# Fitting a nanobody to a NIPSNAP family protein

A tyrosine sits in a loop of this target, a NIPSNAP family protein from Deinococci. With a proline, a phenylalanine and a nearby helix, it forms the patch that our nanobody faces.

Target sequence: MLLVRDVFQLHFGKTREALALIQEGRAIERRMGYPLSRVLVDVTGPYYTLVNESEFDSLGQLEAALGQMSQDAEWRQWYERFIPLVREGRREVYRVVE

Starting nanobody: QVQLVESGGGLVQAGDSLTLSCAASGRTEYTKANGWFRQHPGKEREFVASIKLKGGSTYYADSVKGRFTISRDDVKNMVYLQMNSLKPEDTAVYYCAAALFPKNVVNPGAYAYWGQGTQVTVSS

The predicted pose of the binder on its target:
Amino acid sequence: MLLVRDVFQLHFGKTREALALIQEGRAIERRMGYPLSRVLVDVTGPYYTLVNESEFDSLGQLEAALGQMSQDAEWRQWYERFIPLVREGRREVYRVVE
Amino acid sequence: QVQLVESGGGLVQAGDSLTLSCAASGRTEYTKANGWFRQHPGKEREFVASIKLKGGSTYYADSVKGRFTISRDDVKNMVYLQMNSLKPEDTAVYYCAAALFPKNVVNPGAYAYWGQGTQVTVSS
Repeated sequence: MLLVRDVFQLHFGKTREALALIQEGRAIERRMGYPLSRVLVDVTGPYYTLVNESEFDSLGQLEAALGQMSQDAEWRQWYERFIPLVREGRREVYRVVE
Repeated sequence: QVQLVESGGGLVQAGDSLTLSCAASGRTEYTKANGWFRQHPGKEREFVASIKLKGGSTYYADSVKGRFTISRDDVKNMVYLQMNSLKPEDTAVYYCAAALFPKNVVNPGAYAYWGQGTQVTVSS
């Protein structure tokens, strides 16, 4: 099991707008059969940080899922509305151990 | 990527049986569910049956429950739809599909990969 964190550094003051768009994105993920992601915001650290956490069985499944998303027209329209809110970002991937 | 190729369609009489086959190839190890959908002339695709790879749970549209059976051969990467007691209203193009996740498997939006379809025609 892999934990994937998409860490978005938002432009100042954009958190409420970004969270509203995330709810629309979660509806798209539900339509596509994806497990709902966990959404986090900063309490400390860099201001205006938004984190989307999701789980995948493998890097291969992640790659295939990213491919499916990028080909979906509703997701692409959502993405074009989301990216202007983001200053920079990174993807972190961890193996879940118990 | 995953390629899906349907076969086994054709013209049959009402009451007959028919087996559809779907050969899956490519990176099939990342798929978690298979489904059959159908499209009547002038209508949108509708759900027929699905199977989750882990656990083997199956789901059927009410209109086909008790008549159709979905199954899978994991070794051959084959998906089957056994169609018994066929009716003229079963006439449609049948599509095989594969999903990356085992959720929402009755919804076509959950499926990442689709075949080109095979025609089934049931005459009175």

The structures here are models, and every effect on binding is a prediction drawn from them. Numbering runs sequentially along each chain, without an antibody scheme. Each design is built on and compared with the template, the best design so far.

## CDR1, CDR3 and the target's glycine loop

Q: What does Y30→F do in the nanobody's CDR1?

A: The predicted effect is neutral, and the template stays. Both rings rest against the target's helical G60 and Q61, so the tyrosine hydroxyl seems dispensable.

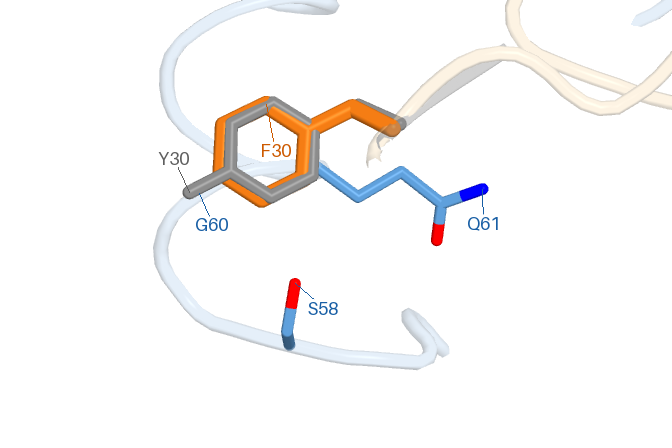
Y30→F beside target S58, G60 and Q61, with the old side chain gray, the new one orange and target residues blue. Each close-up shows one of several predicted models, with close polar atoms joined by dashes; the description keeps to bonds found in a majority of the models.

Q: How do N107→Q and A110→Q fare together in CDR3?

A: The calculation strongly disfavors them. N107 has no steady target contact, and A110 only grazes the target's R31, M32, G33 and Q68. With both glutamines, no reliable binding pose emerges. Crowding is plausible, but neither replacement can be singled out.

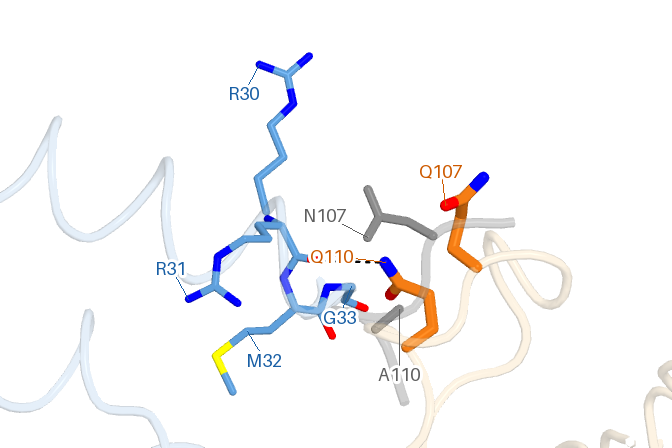
N107→Q and A110→Q near target R30, R31, M32 and G33.

Q: What about N104→F, also in CDR3?

A: Its predicted effect is negative. The asparagine hydrogen-bonds to the backbone of the target's R30 and R31, whereas phenylalanine merely leans on R30 and G33. Neighboring contacts shift, and the nanobody's N107 picks up a bond to R31, apparently without making up the loss.

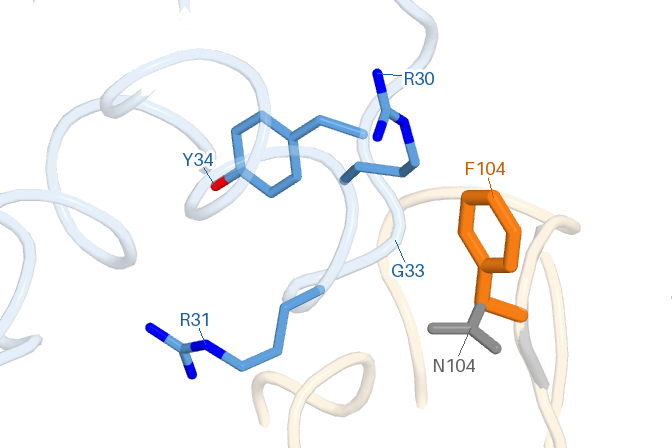
N104→F with target R30, R31, G33 and Y34.

Q: Does K32→R in CDR1 make a difference?

A: The calculation has no clear preference, so lysine stays. Either side chain forms a salt bridge with the target's D57, suggesting that the positive charge counts for more than the group carrying it.

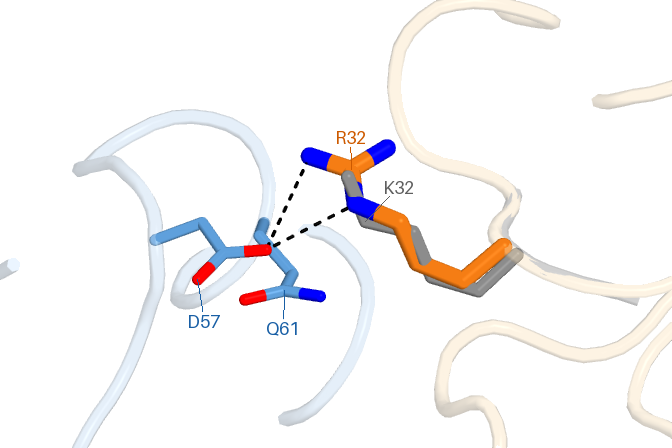
K32→R beside target D57 and Q61.

Q: What happens with K103→N in CDR3?

A: It is favored by the calculation and becomes the template. Lysine simply lies against G33 in the target's loop. Asparagine keeps that contact and adds a hydrogen bond to the G33 backbone, the likely source of the gain. Glycine has no side chain, which leaves its backbone accessible to a short amide.

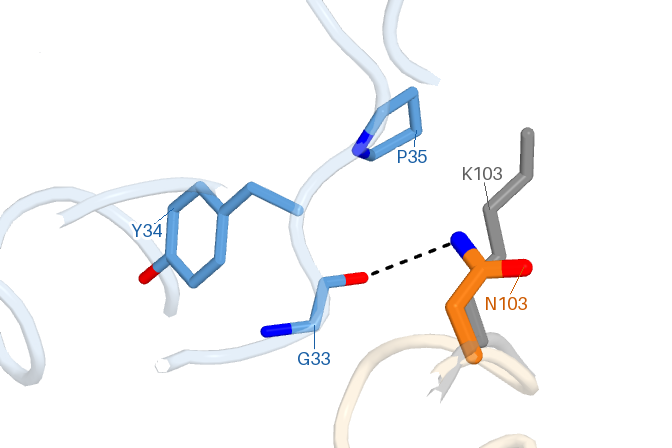
K103→N near target G33, Y34 and P35.

## Along the target's helices

Q: How does A112→L in CDR3 compare?

A: The predicted effect is negligible, and alanine stays. Alanine touches the target's Q68, and leucine reaches A64 as well, but the added nonpolar contact brings no evident benefit.

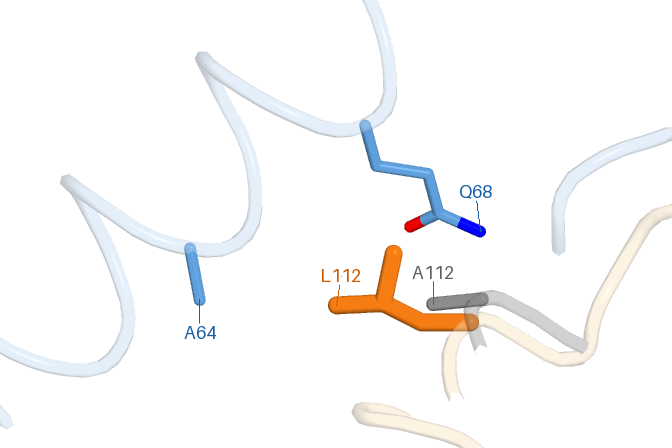
A112→L against target A64 and Q68.

Q: And Y30→P in CDR1?

A: This is neither favored nor disfavored, leaving the template unchanged. Where tyrosine lies against the target's G60 and Q61, proline only brushes S58 and Q61. The aromatic contact appears to contribute little.

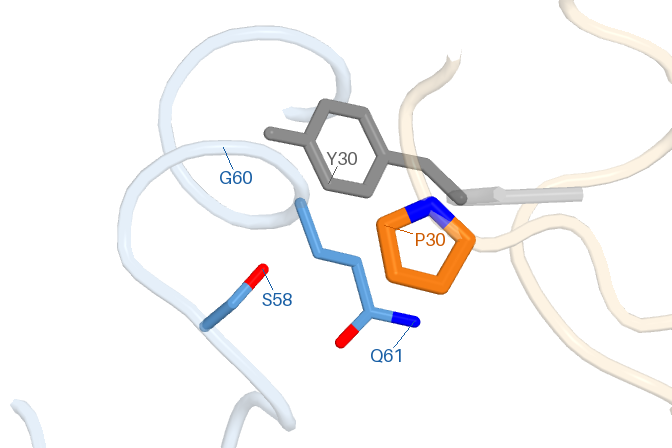
Y30→P with target S58, G60 and Q61.

Q: What comes of G109→Q with A110→P in CDR3?

A: The predicted effect is positive, and both enter the template. The old residues only skim the target around R31, M32 and Q68. Now Q109 lies against R31, while P110 settles onto M32 and G33 and hydrogen-bonds through its backbone to Q68. Fuller contact or a stiffer loop could explain the gain, though this design cannot divide the credit.

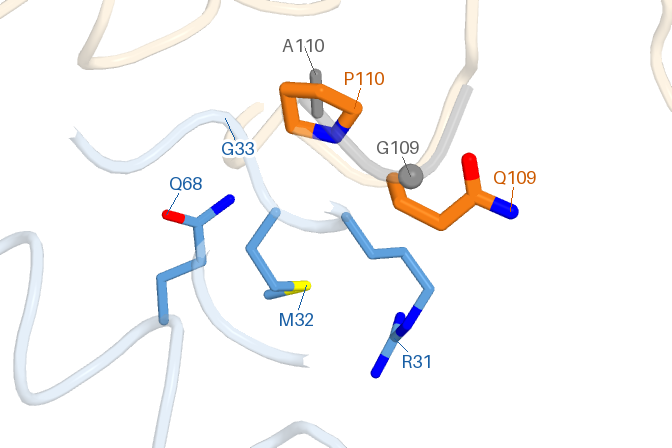
G109→Q and A110→P with target R31, M32, G33 and Q68.

Q: What does the neighboring replacement Y111→A do?

A: It is heavily disfavored by the calculation. Y111 hardly meets the target's Q68, yet with alanine the model finds no dependable pose. Target contacts do not explain this; the ring may support the shape of CDR3 itself.

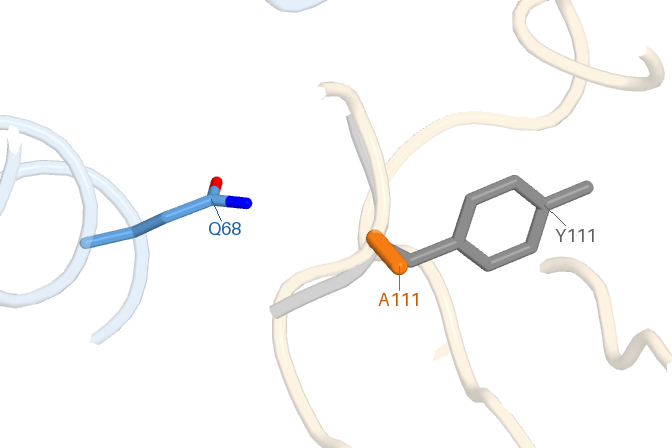
Y111→A near target Q68.

Q: How does Y30→H in CDR1 fare alongside Y113→R in CDR3?

A: The calculation disfavors the pair. Histidine keeps contact with the target's G60 but loses Q61, and arginine gives up tyrosine's faint touch on A64. The nanobody's L100 also parts from target Q68. Either replacement could be responsible.

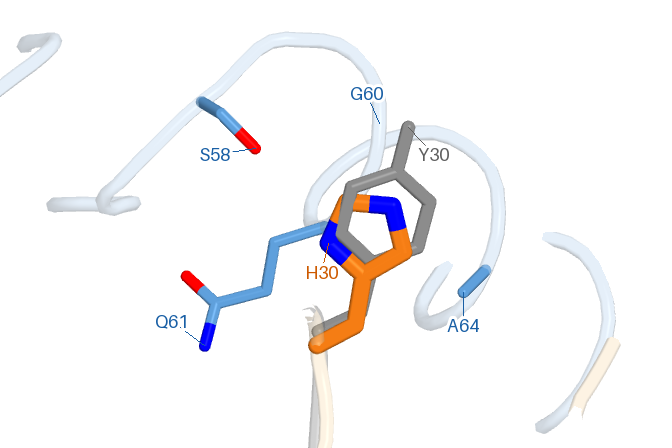
Y30→H near target S58, G60, Q61 and A64.

## The center of the interface

Q: What follows from K32→H in CDR1 plus L100→K in CDR3?

A: The predicted effect is strongly negative. In the template, K32 pairs with the target's D57, while L100 lies along A64, A65 and Q68 and bonds through its backbone to Q61. The variant has no convincing pose. Histidine is mostly uncharged, and lysine brings charge to a largely nonpolar spot, so either could hurt.

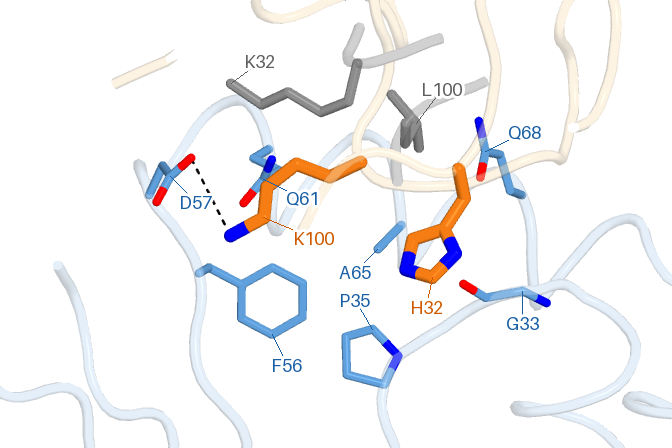
K32→H and L100→K with target residues including D57, Q61, A65 and Q68.

Q: And F101→E, next along CDR3?

A: The calculation disfavors it sharply. Phenylalanine nestles among the target's Y34, P35, F56, Q61 and A65, while the glutamate variant cannot be placed with confidence. Burying a carboxylate in this mostly hydrophobic pocket is probably costly.

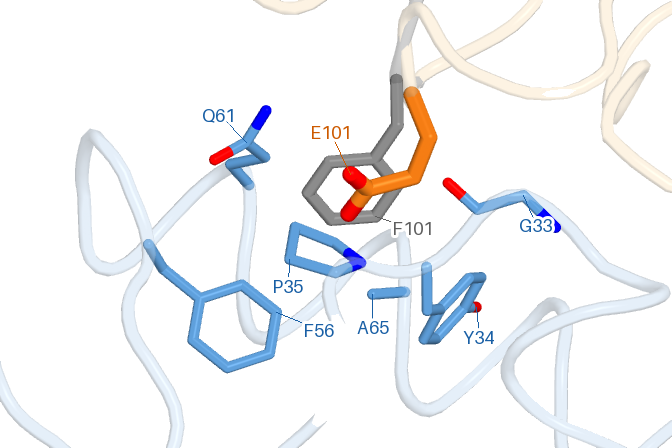
F101→E, laid onto the earlier design's pose, among target residues including Y34, P35 and F56.

## The edges of the site

Q: What does reversing a CDR3 replacement, P110→A, do?

A: The predicted effect is about nil, and proline stays. Alanine still touches the target's M32 but loses G33 and the backbone bond to Q68, while the nanobody's Q109 gains a hydrogen bond to target R31. Proline thus looks optional, which points to Q109 as the likelier source of the pair's gain.

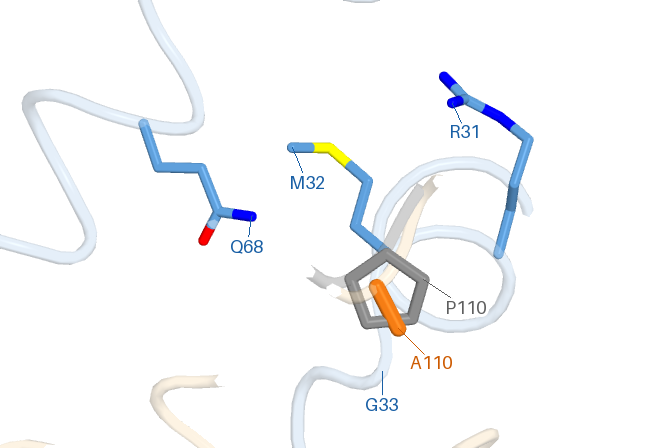
P110→A with target R31, M32, G33 and Q68.

Q: How does Y30→I fare in CDR1?

A: The calculation favors it, making this the new template. Isoleucine keeps contact with the target's Q61 but drops G60, and the nanobody's L100 loses its contact with target Q68. These losses do not explain the gain. A branched side chain may suit the loop in a way that rings do not.

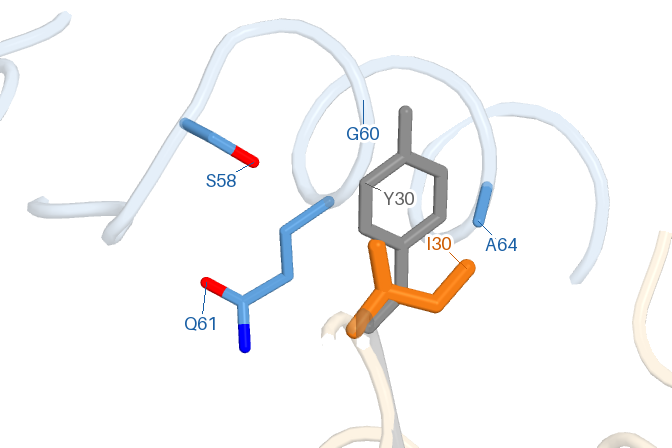
Y30→I beside target S58, G60, Q61 and A64.

Q: What about Q109→H in CDR3?

A: The predicted effect is neutral, so glutamine remains. Both lie against the target's R31, which seems to accept either polar neighbor. Elsewhere, the nanobody's I30 gains target G60, and its F101 loses target A65.

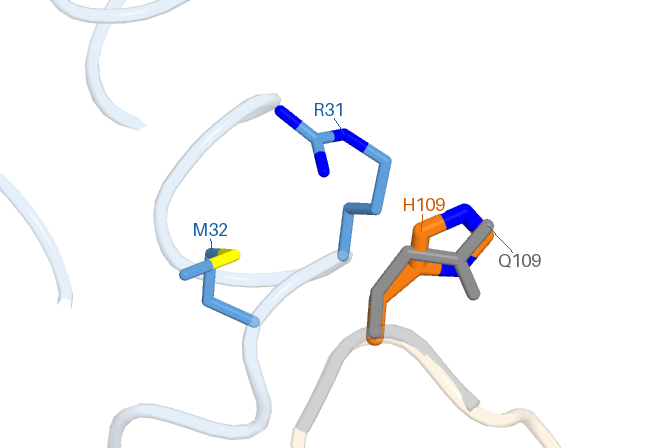
Q109→H near target R31 and M32.

Q: What if I30→Y in CDR1 comes with Q109→E in CDR3?

A: Together they are disfavored by the calculation. Tyrosine restores contact with the target's G60, and the nanobody's L100 regains target Q68. Glutamate lies against target R31 without forming a salt bridge. Undoing the favored isoleucine probably contributes, leaving glutamate's own effect uncertain.

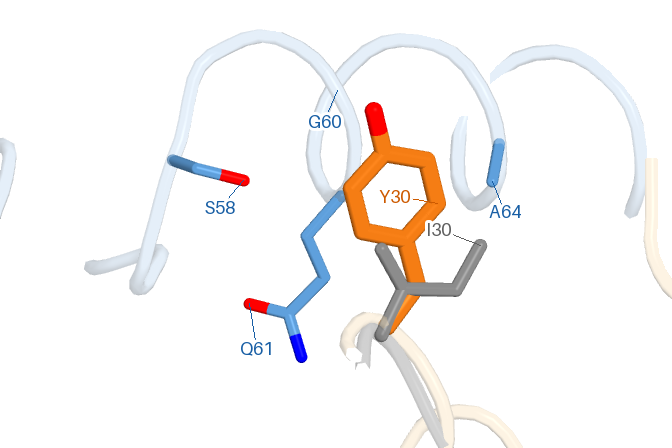
I30→Y with target S58, G60, Q61 and A64.

## The pocket and the long helix

Q: What does adding a hydroxyl, F101→Y, do in CDR3?

A: Its predicted effect is strongly negative. Tyrosine keeps the target's Y34, P35 and Q61 and hydrogen-bonds to the E55 backbone, but loses F56 and A65. As with glutamate, a polar group seems a poor match for this pocket, even when it finds a partner.

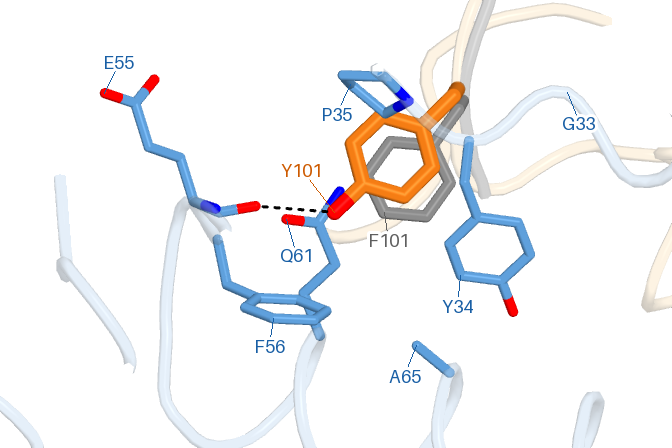
F101→Y among target residues including Y34, P35, E55, F56 and A65.

Q: How does A112→F fare further along CDR3?

A: The calculation disfavors it. The ring keeps alanine's contact with the target's Q68 and extends to Q71, while the nanobody's F101 gains target G33. Added contacts do not explain a loss. Since leucine is tolerated, the bulkier, rigid ring may sit awkwardly against the helix.

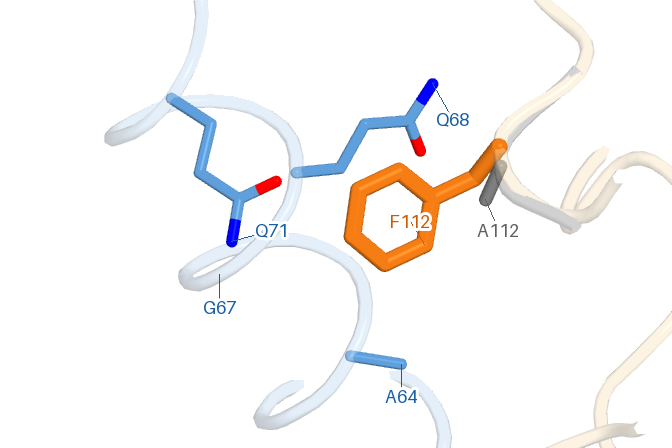
A112→F along target A64, G67, Q68 and Q71.

Q: And R27→K in CDR1?

A: The predicted effect is essentially neutral, and arginine stays. Its salt bridge to the target's E63 disappears, with lysine making no lasting contact, so that bridge appears to add little.

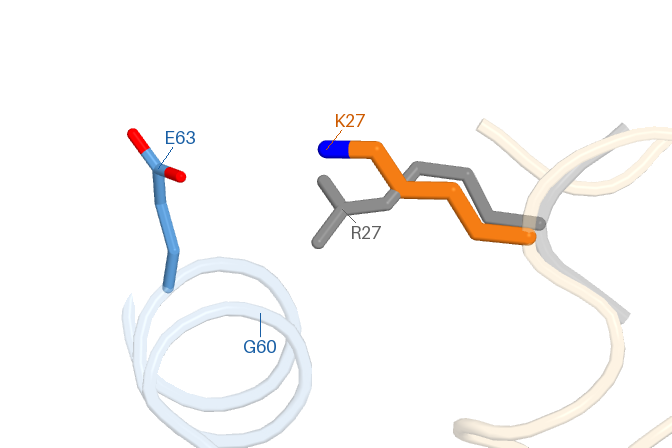
R27→K near target G60 and E63.

## What this target wants

The best design carries Y30→I, K103→N, G109→Q and A110→P, and the calculation strongly favors it over the start, with a confidently modeled interface.

Final nanobody: QVQLVESGGGLVQAGDSLTLSCAASGRTEITKANGWFRQHPGKEREFVASIKLKGGSTYYADSVKGRFTISRDDVKNMVYLQMNSLKPEDTAVYYCAAALFPNNVVNPQPYAYWGQGTQVTVSS

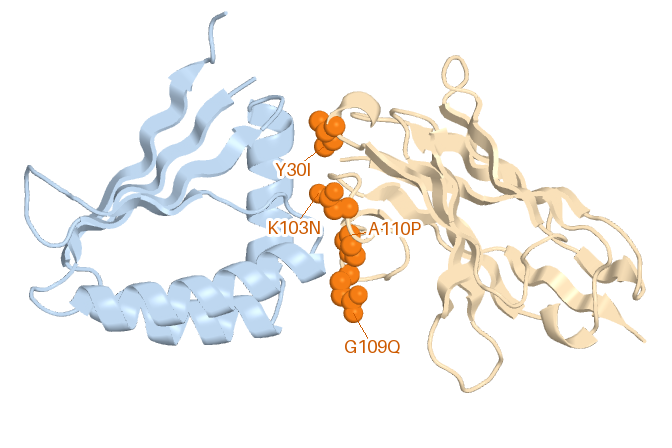
The whole final complex, target pale blue and nanobody pale orange, with side chains that differ from the start as orange spheres.

The predictions favor a nanobody anchored by F101 in the target's Y34, P35 and F56 pocket, with L100 along the adjacent helix. They favor short amides at nanobody positions 103 and 104, bonding to the target backbone at G33 and R31. Lysine or arginine serves at position 32, opposite target D57.

At the nanobody's edges, they prefer isoleucine at 30 and accept glutamine or histidine at 109, proline or alanine at 110, and alanine or leucine at 112. Y111 is worth keeping despite its slight contact.

The calculation disfavors charge or a hydroxyl at 101 and phenylalanine at 104 or 112. The pairs N107→Q with A110→Q, K32→H with L100→K, and Y30→H with Y113→R also fare poorly, though the blame within each is unresolved.